How does a small protein grip a surface where greasy leucine and isoleucine side chains lie among polar serines and negatively charged carboxylates? That is the problem posed by this largely helical site on a response regulator receiver protein from Alphaproteobacteria.

The target sequence is: MPSQTISIVDDDAEVRSATASLLRSIGLDVCTFASAEDFLASTELHETACLIADVHMPGMSGLELQGRLLPMARRFPVILMTAHPTDGARAEAIAKGAAGFFAKPFDADALLACVEDNMTK

The starting binder, an 88-residue minibinder, is: MSEKVLRRVKRRMRYLRKLMREARSEEEAEILERIRRIADRYFRKHPEDGEGLLKLMRKLNFKFLKMRENGEAGKKDVLELVREEERR

Structure prediction before any mutation:
């Protein structure tokens, strides 16, 4: 079976760690980044099977990151998470083709289902 | 159970078998074998509840992985959950 890596971008270390542990509990490989800029500069940009990104971060937001990824030839699903879900943020994420949009704290099994549905393509 | 849910169950079973092959001690191997038995029993008793099985396996595997991080406190946590599930 091909190995598939999930990338997590979140400036909150506790959220980053908890989300990574959750994904690893079902056998997924995970890389984590404290910022959108670090993800964009990494080799994981070319290897990720699915991205989970926080909307509100210092510097580049998750919505800005999603926009930066749109013109790339290699496309992968993007799932956004936020402690402050608004109709506007949800609408923008959907318009940019987000695979999912979750409020924090998120339902663990719903997030996992979303990831699994999107990474088997 | 739907085809989607069945594929997810199969993924979790494959991962559990991988953990068993890679057990770091006899203690880990014993705990993982108990986890496998719990999952198999749930599947036999509730063959139409794949979502429940997925949730159960996630919780058990999560506690197992935390045992590797948290030493004796983590071991106590996973054993408590395993014992609780064995009683059902």
């Amino acid at each position: 079976m091909p190995s598939q890596t999930i990338s997590i971008v979140d400036d909150d270390a506790e959220v980053r760690s908890a989300t990574a542990s959750l994904l690893r509990s079902i056998g997924l490989d995970v890389c984590t980044f404290a910022s959108a800029e670090d993800f964009l500069a990494s080799t994981e940009l070319h290897e990720t099977a699915c991205l989970i990104a926080d909307v509100h971060m210092p510097g580049m937001s998750g919505l800005e990151l999603q926009g930066r990824l749109l013109p790339m030839a290699r496309r992968f699903p993007v799932i956004l998470m936020t402690a402050h879900p608004t109709d506007g943020a949800r609408a923008e994420a959907i318009a940019k083709g987000a695979a999912g949009f979750f409020a924090k704290p998120f339902d663990a099994d719903a997030l996992l289902a979303c990831v699994e549905d999107n990474m088997t393509k | 159970m739907s085809e989607k849910v069945l594929r997810r169950v199969k993924r979790r079973m494959r991962y559990l078998r991988k953990l068993m092959r890679e057990a770091r001690s006899e203690e880990e191997a014993e705990i993982l074998e108990r986890i496998r038995r719990i999952a198999d029993r749930y599947f036999r008793k509730h063959p139409e509840d794949g979502e429940g099985l997925l949730k159960l396996m996630r919780k058990l595997n999560f506690k197992f992985l935390k045992m590797r991080e948290n030493g004796e406190a983590g071991k106590k946590d996973v054993l408590e959950l395993v014992r609780e599930e064995e009683r059902r």

Every structure and binding effect here is computed, not measured. Each step makes one or more swaps in the parent, the best binder so far, and only improvements are carried forward.

What is R to Y at position 58 likely to do to binding? Likely diminish it greatly. On binder helix 3, R58 lies against target L22, I26 and L112 and forms a salt bridge with D109. The tyrosine version cannot be placed reliably on the target, so loss of the charge pair is only a possible cause.

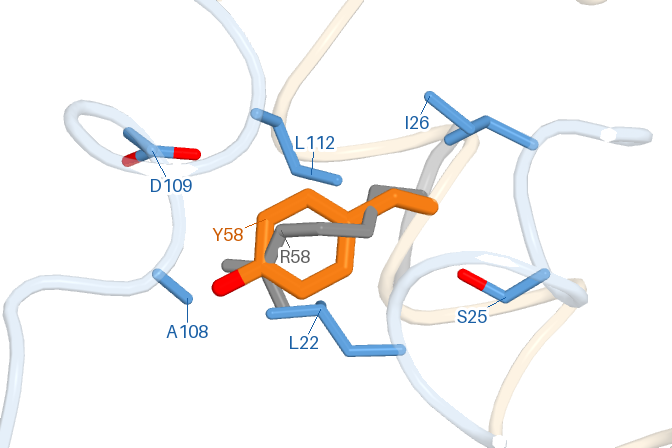
R to Y at position 58, with the old side chain gray, the new one orange, and target residues including L22, D109 and L112 blue. Each close-up shows one of several predicted models, with close polar atoms joined by dashes; a bond that most other predictions lack is treated as absent in the text.

Is R to K at position 8 expected to increase affinity? No, essentially no change is expected. On binder helix 1, lysine gives up a contact with target A113 but still touches E116 and pairs with D117, suggesting that either positive side chain serves. The parent keeps R8.

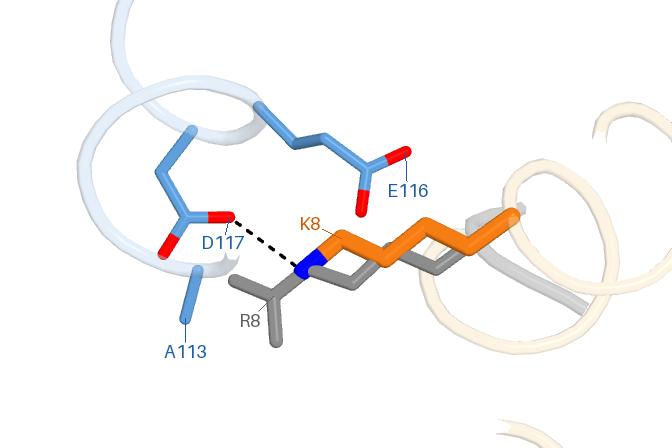
R to K at position 8, beside target A113, E116 and D117.

Might Y to F at position 15, with K to R at position 55, make this a weaker binder? Not weaker; it is predicted to be stronger, and both swaps are kept. Lacking the hydroxyl, binder F15 loses a hydrogen bond to the backbone of target R24 but still covers S25, I26 and G27. Binder position 55 touches target D109 either way. The hydrogen bond seems dispensable, though the contacts do not explain the gain and neither swap can be credited alone.

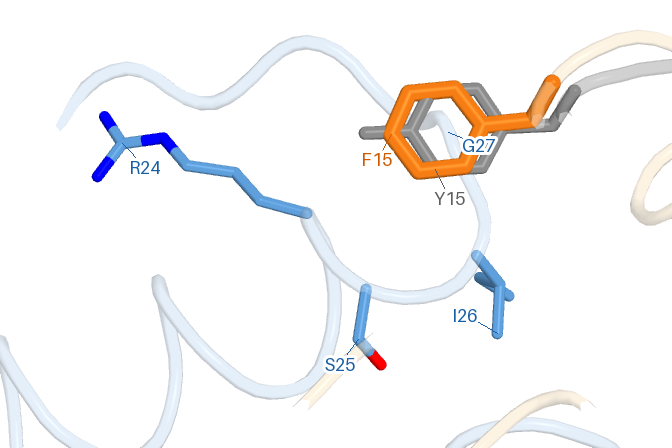
Y to F at position 15, beside target R24, S25, I26 and G27.

Does F to Y at position 62 compromise binding relative to the parent? No, it is a predicted improvement, and Y62 joins the parent. Both rings rest on target S21, L22 and S25. A hydroxyl may suit this partly polar patch, but no new hydrogen bond appears to account for the gain.

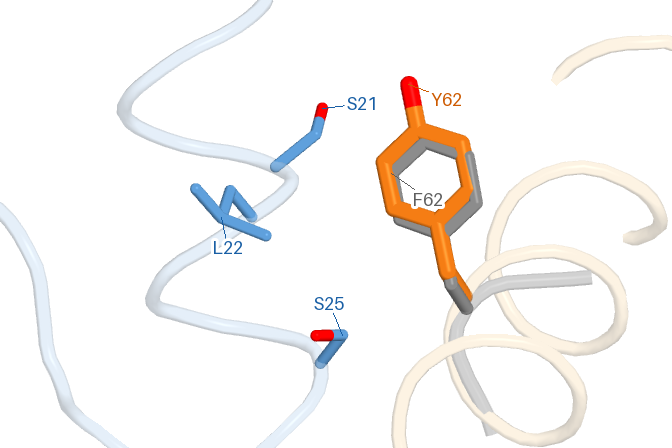
F to Y at position 62, beside target S21, L22 and S25.

What are R to A at position 8 and E to M at position 69 likely to do to binding? Likely diminish it sharply. Alanine loses the salt bridge to target D117 and only grazes E116. Binder position 69 hardly reaches target S21 in either form, while binder K66 loses its hydrogen bond to that serine. The missing charge at position 8 is a plausible cause, though the swaps are not separated.

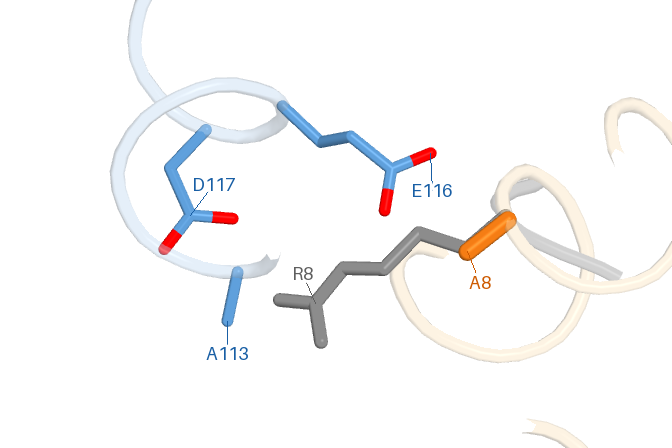
R to A at position 8, beside target A113, E116 and D117.

Is R to Y at position 58 expected to increase the affinity of the current parent? No, a large decrease is expected. The ring settles against target L22, A108, D109 and L112, but no polar bond replaces the salt bridge to D109. Binder R8 also loses its bridge to target D117. Covering a carboxylate without offering it a partner may be costly.

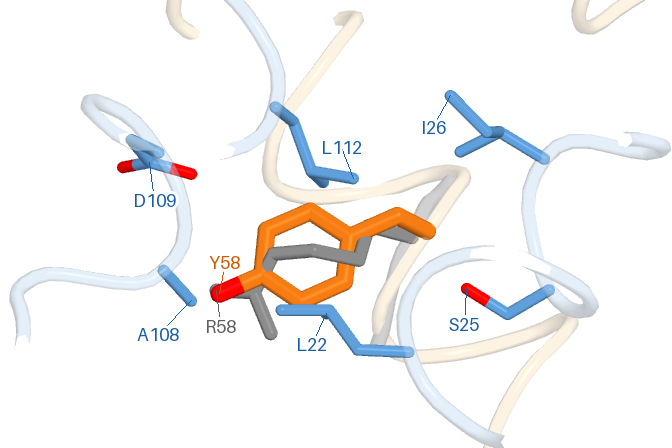
R to Y at position 58, near target L22, A108, D109 and L112.

Could you tell me whether R to M at position 58 makes a weaker binder? Yes, the prediction is a weaker one. Methionine keeps the contact with target L22 but loses L112 and the bridge to D109. A flexible, greasy chain apparently does only part of arginine's job.

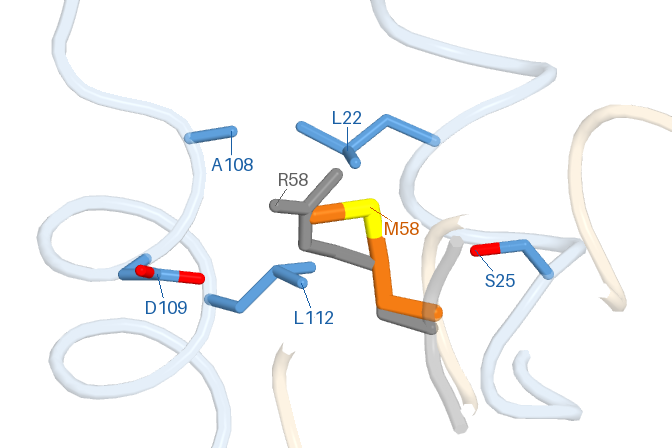
R to M at position 58, near target L22, D109 and L112.

Does K to R at position 66 compromise binding? No, modelled binding improves, and R66 is carried forward. Lysine offers a hydrogen bond to target S21. Arginine keeps it, pairs with target E14, touches A18, and hydrogen bonds to both the side chain and backbone of S17. Its broad guanidinium group probably helps by reaching several acceptors at once. Elsewhere, the packing shifts and binder N61 gains a hydrogen bond to the backbone of target S25.

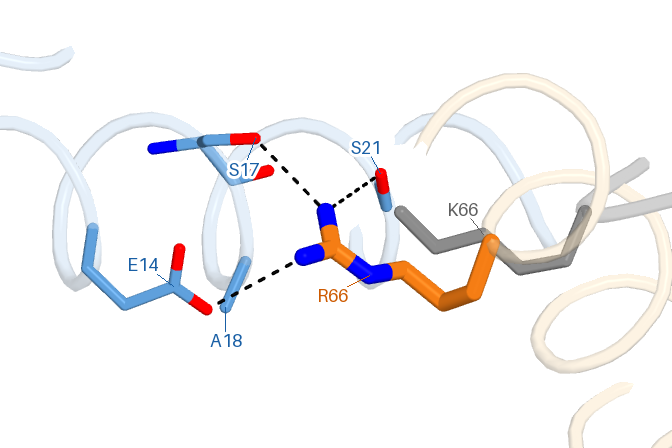
K to R at position 66, beside target E14, S17, A18 and S21.

What are R to F at position 8 and E to S at position 69 likely to do to binding? Likely diminish it. In this parent, binder R8 bridges to both target E116 and D117, whereas phenylalanine merely leans on E116. Binder position 69 only brushes target S17 before and after. Binder R11 gains a hydrogen bond to the backbone of target I26, but the lost charge pairs probably outweigh it.

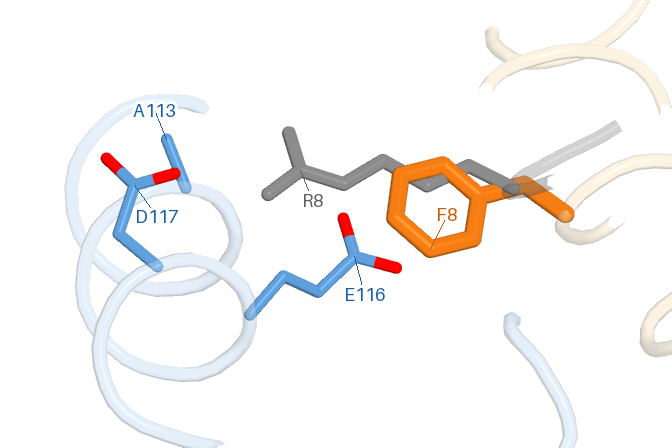
R to F at position 8, beside target A113, E116 and D117.

Is Y to D at position 62 expected to increase affinity? No, a steep decrease is expected. Aspartate leaves target S21 and L22 and touches only S25, while binder R8 loses its bridge to target E116. A short, charged side chain is presumably a poor substitute for a ring lying over leucine.

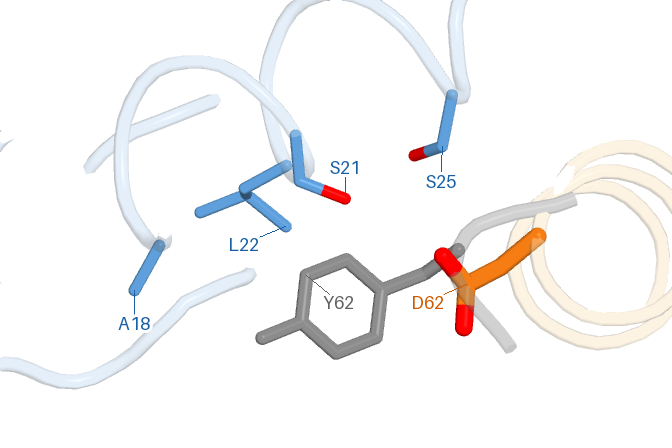
Y to D at position 62, near target S21, L22 and S25.

Might F to L at position 15, with Y to R at position 62, make a weaker binder? Yes, a far weaker one is predicted. In the parent, F15 covers target R24, S25 and G27, and the ring at 62 covers target S21 and L22. With both replaced, no trustworthy bound arrangement emerges. The flat aromatic faces may matter, but there are no new contacts to explain the drop.

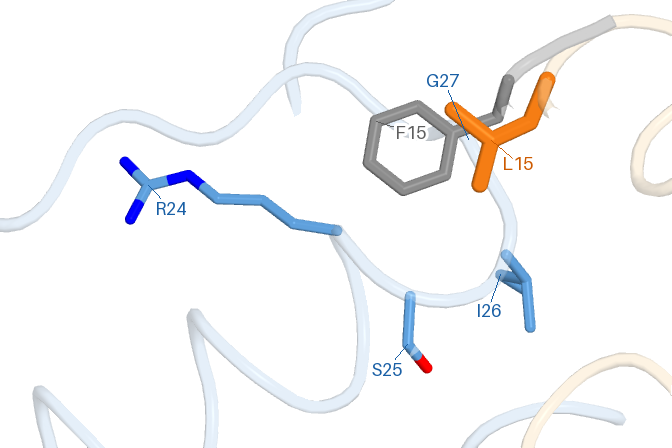
F to L at position 15, beside target R24, S25, I26 and G27.

Do R to M at position 58 and N to L at position 61 compromise binding? Yes, they are predicted to compromise it badly. Methionine again holds only target L22. Leucine still touches target S25 but cannot hydrogen bond to its backbone as asparagine does. Binder R55 picks up a bridge to target D109, while binder R11 and R66 lose contacts. Methionine alone hurts an earlier parent, so leucine's share of the loss is uncertain.

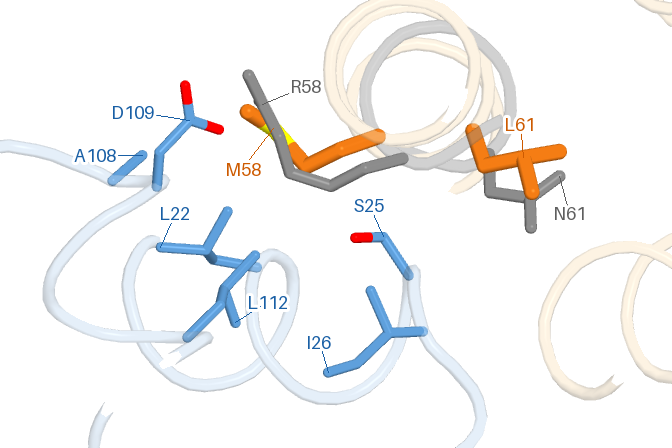
R to M at position 58 and N to L at position 61, near target L22, S25 and D109.

What is Y to Q at position 62 likely to do to binding? Likely diminish it. Glutamine gains a hydrogen bond to target S21 and touches S25, but loses L22, as aspartate does. The ring's packing seems worth more than the added bond, and glutamine's neutrality may explain why it costs less than aspartate.

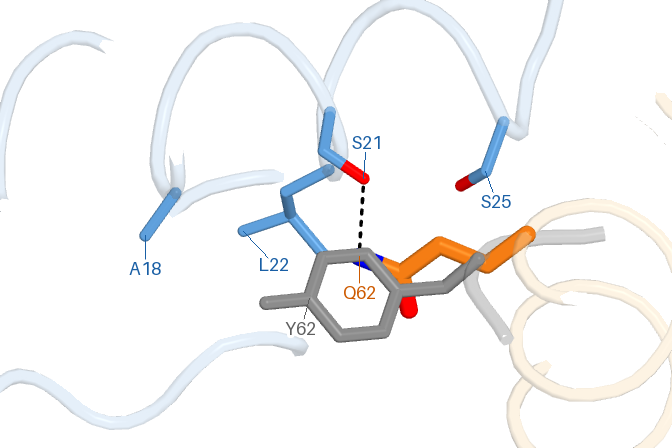
Y to Q at position 62, near target S21, L22 and S25.

Are R to H at position 58 and Y to Q at position 62 expected to increase affinity? No, a large decrease is expected. Glutamine behaves as before, while histidine keeps target L22 and L112 but loses I26 and the bridge to D109. The pair fares worse than glutamine alone, which suggests that histidine adds to the harm, even though binder R55 now pairs with target D109.

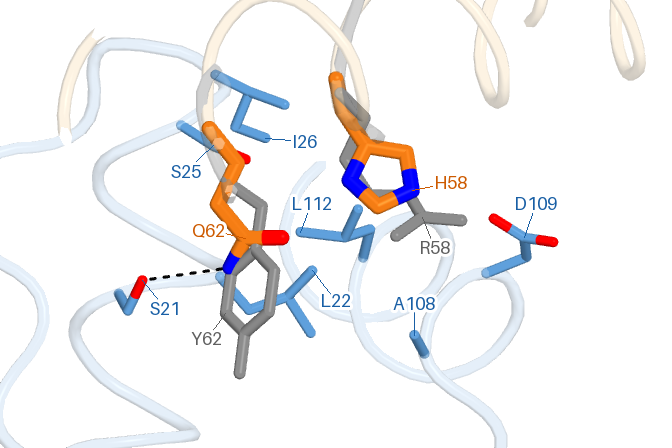
R to H at position 58 and Y to Q at position 62, near target S21, L22, D109 and L112.

I wonder, do R to H at position 11 and R to K at position 58 make a weaker binder? Yes, a much weaker one, by prediction. Histidine trades contact with target L28 for a hydrogen bond to the backbone of G27. Lysine keeps the bridge to target D109 but loses L22. Binder R8 and R66 also lose their bonds to target D117 and S21, respectively. The blame cannot be divided, but conserving the charge at 58 does not protect this design.

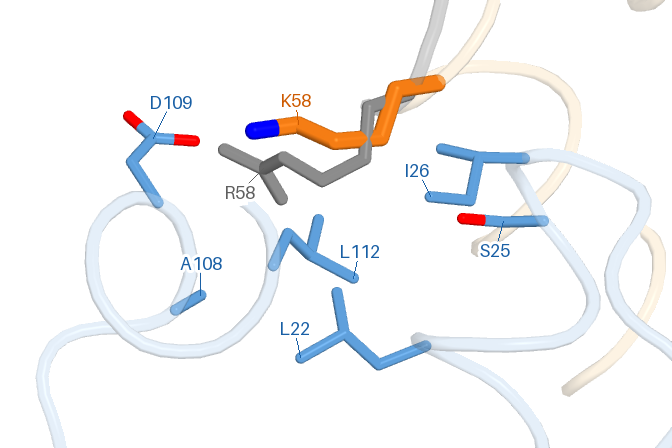
R to K at position 58, near target L22, I26, D109 and L112.

Do Y to K at position 42 and R to Y at position 58 compromise binding relative to the parent? No, they bring a predicted improvement, and both are kept. Position 42, on binder helix 2, makes no lasting target contact in either form. Binder Y58 now fits against target L22, I26, A108, D109 and L112 and hydrogen bonds to D109, plausibly combining broad packing with a partner for the carboxylate.

The same tyrosine does badly twice before, and in the one case with a dependable structure it lacks both that bond and the I26 contact. The present binder differs from that one by K42 and R66. Either might help the ring settle, so tyrosine cannot take the credit alone.

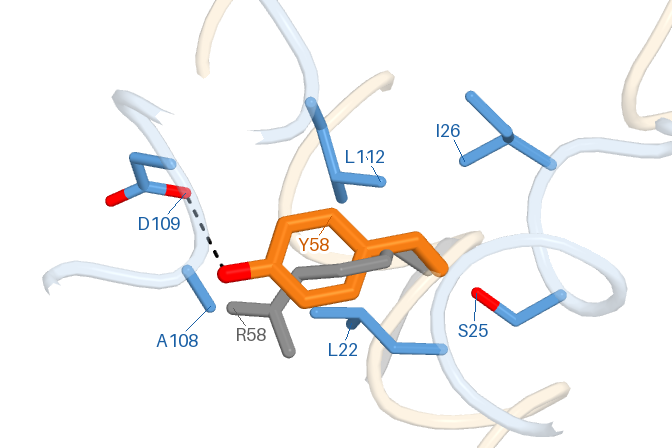
R to Y at position 58, near target L22, I26, A108, D109 and L112.

This last design is the best overall, predicted to bind far better than the start and with a confidently modelled interface. It carries F15, K42, R55, Y58, Y62 and R66, and its sequence is: MSEKVLRRVKRRMRFLRKLMREARSEEEAEILERIRRIADRKFRKHPEDGEGLLRLMYKLNYKFLRMRENGEAGKKDVLELVREEERR

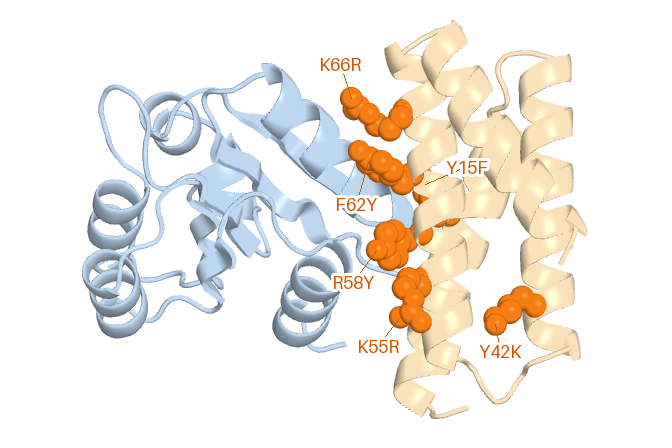
The final complex, with the target pale blue, the binder pale orange, and side chains that differ from the start as orange spheres.

What, then, does this target want? On binder helix 1, the predictions favor a positive side chain at 8 facing target E116 and D117, accompanied by binder R11 and R12, and a ring at 15 over target R24, S25 and G27. On helix 3, they favor tyrosine at 62 over target S21 and L22, and arginine at 66 for target E14, S17 and S21. Binder N61 and L65 sit against target S25, and binder R55 against target D109.

Position 58 does best when it both packs against target L22 and L112 and gives D109 a polar partner. Arginine does so across parents, but tyrosine only alongside binder K42 and R66. The predictions disfavor designs that remove the charge at 8, replace the ring at 62 with a nonaromatic polar chain, or put methionine, histidine or lysine at 58. They also caution against assuming that a swap behaves alike in every parent.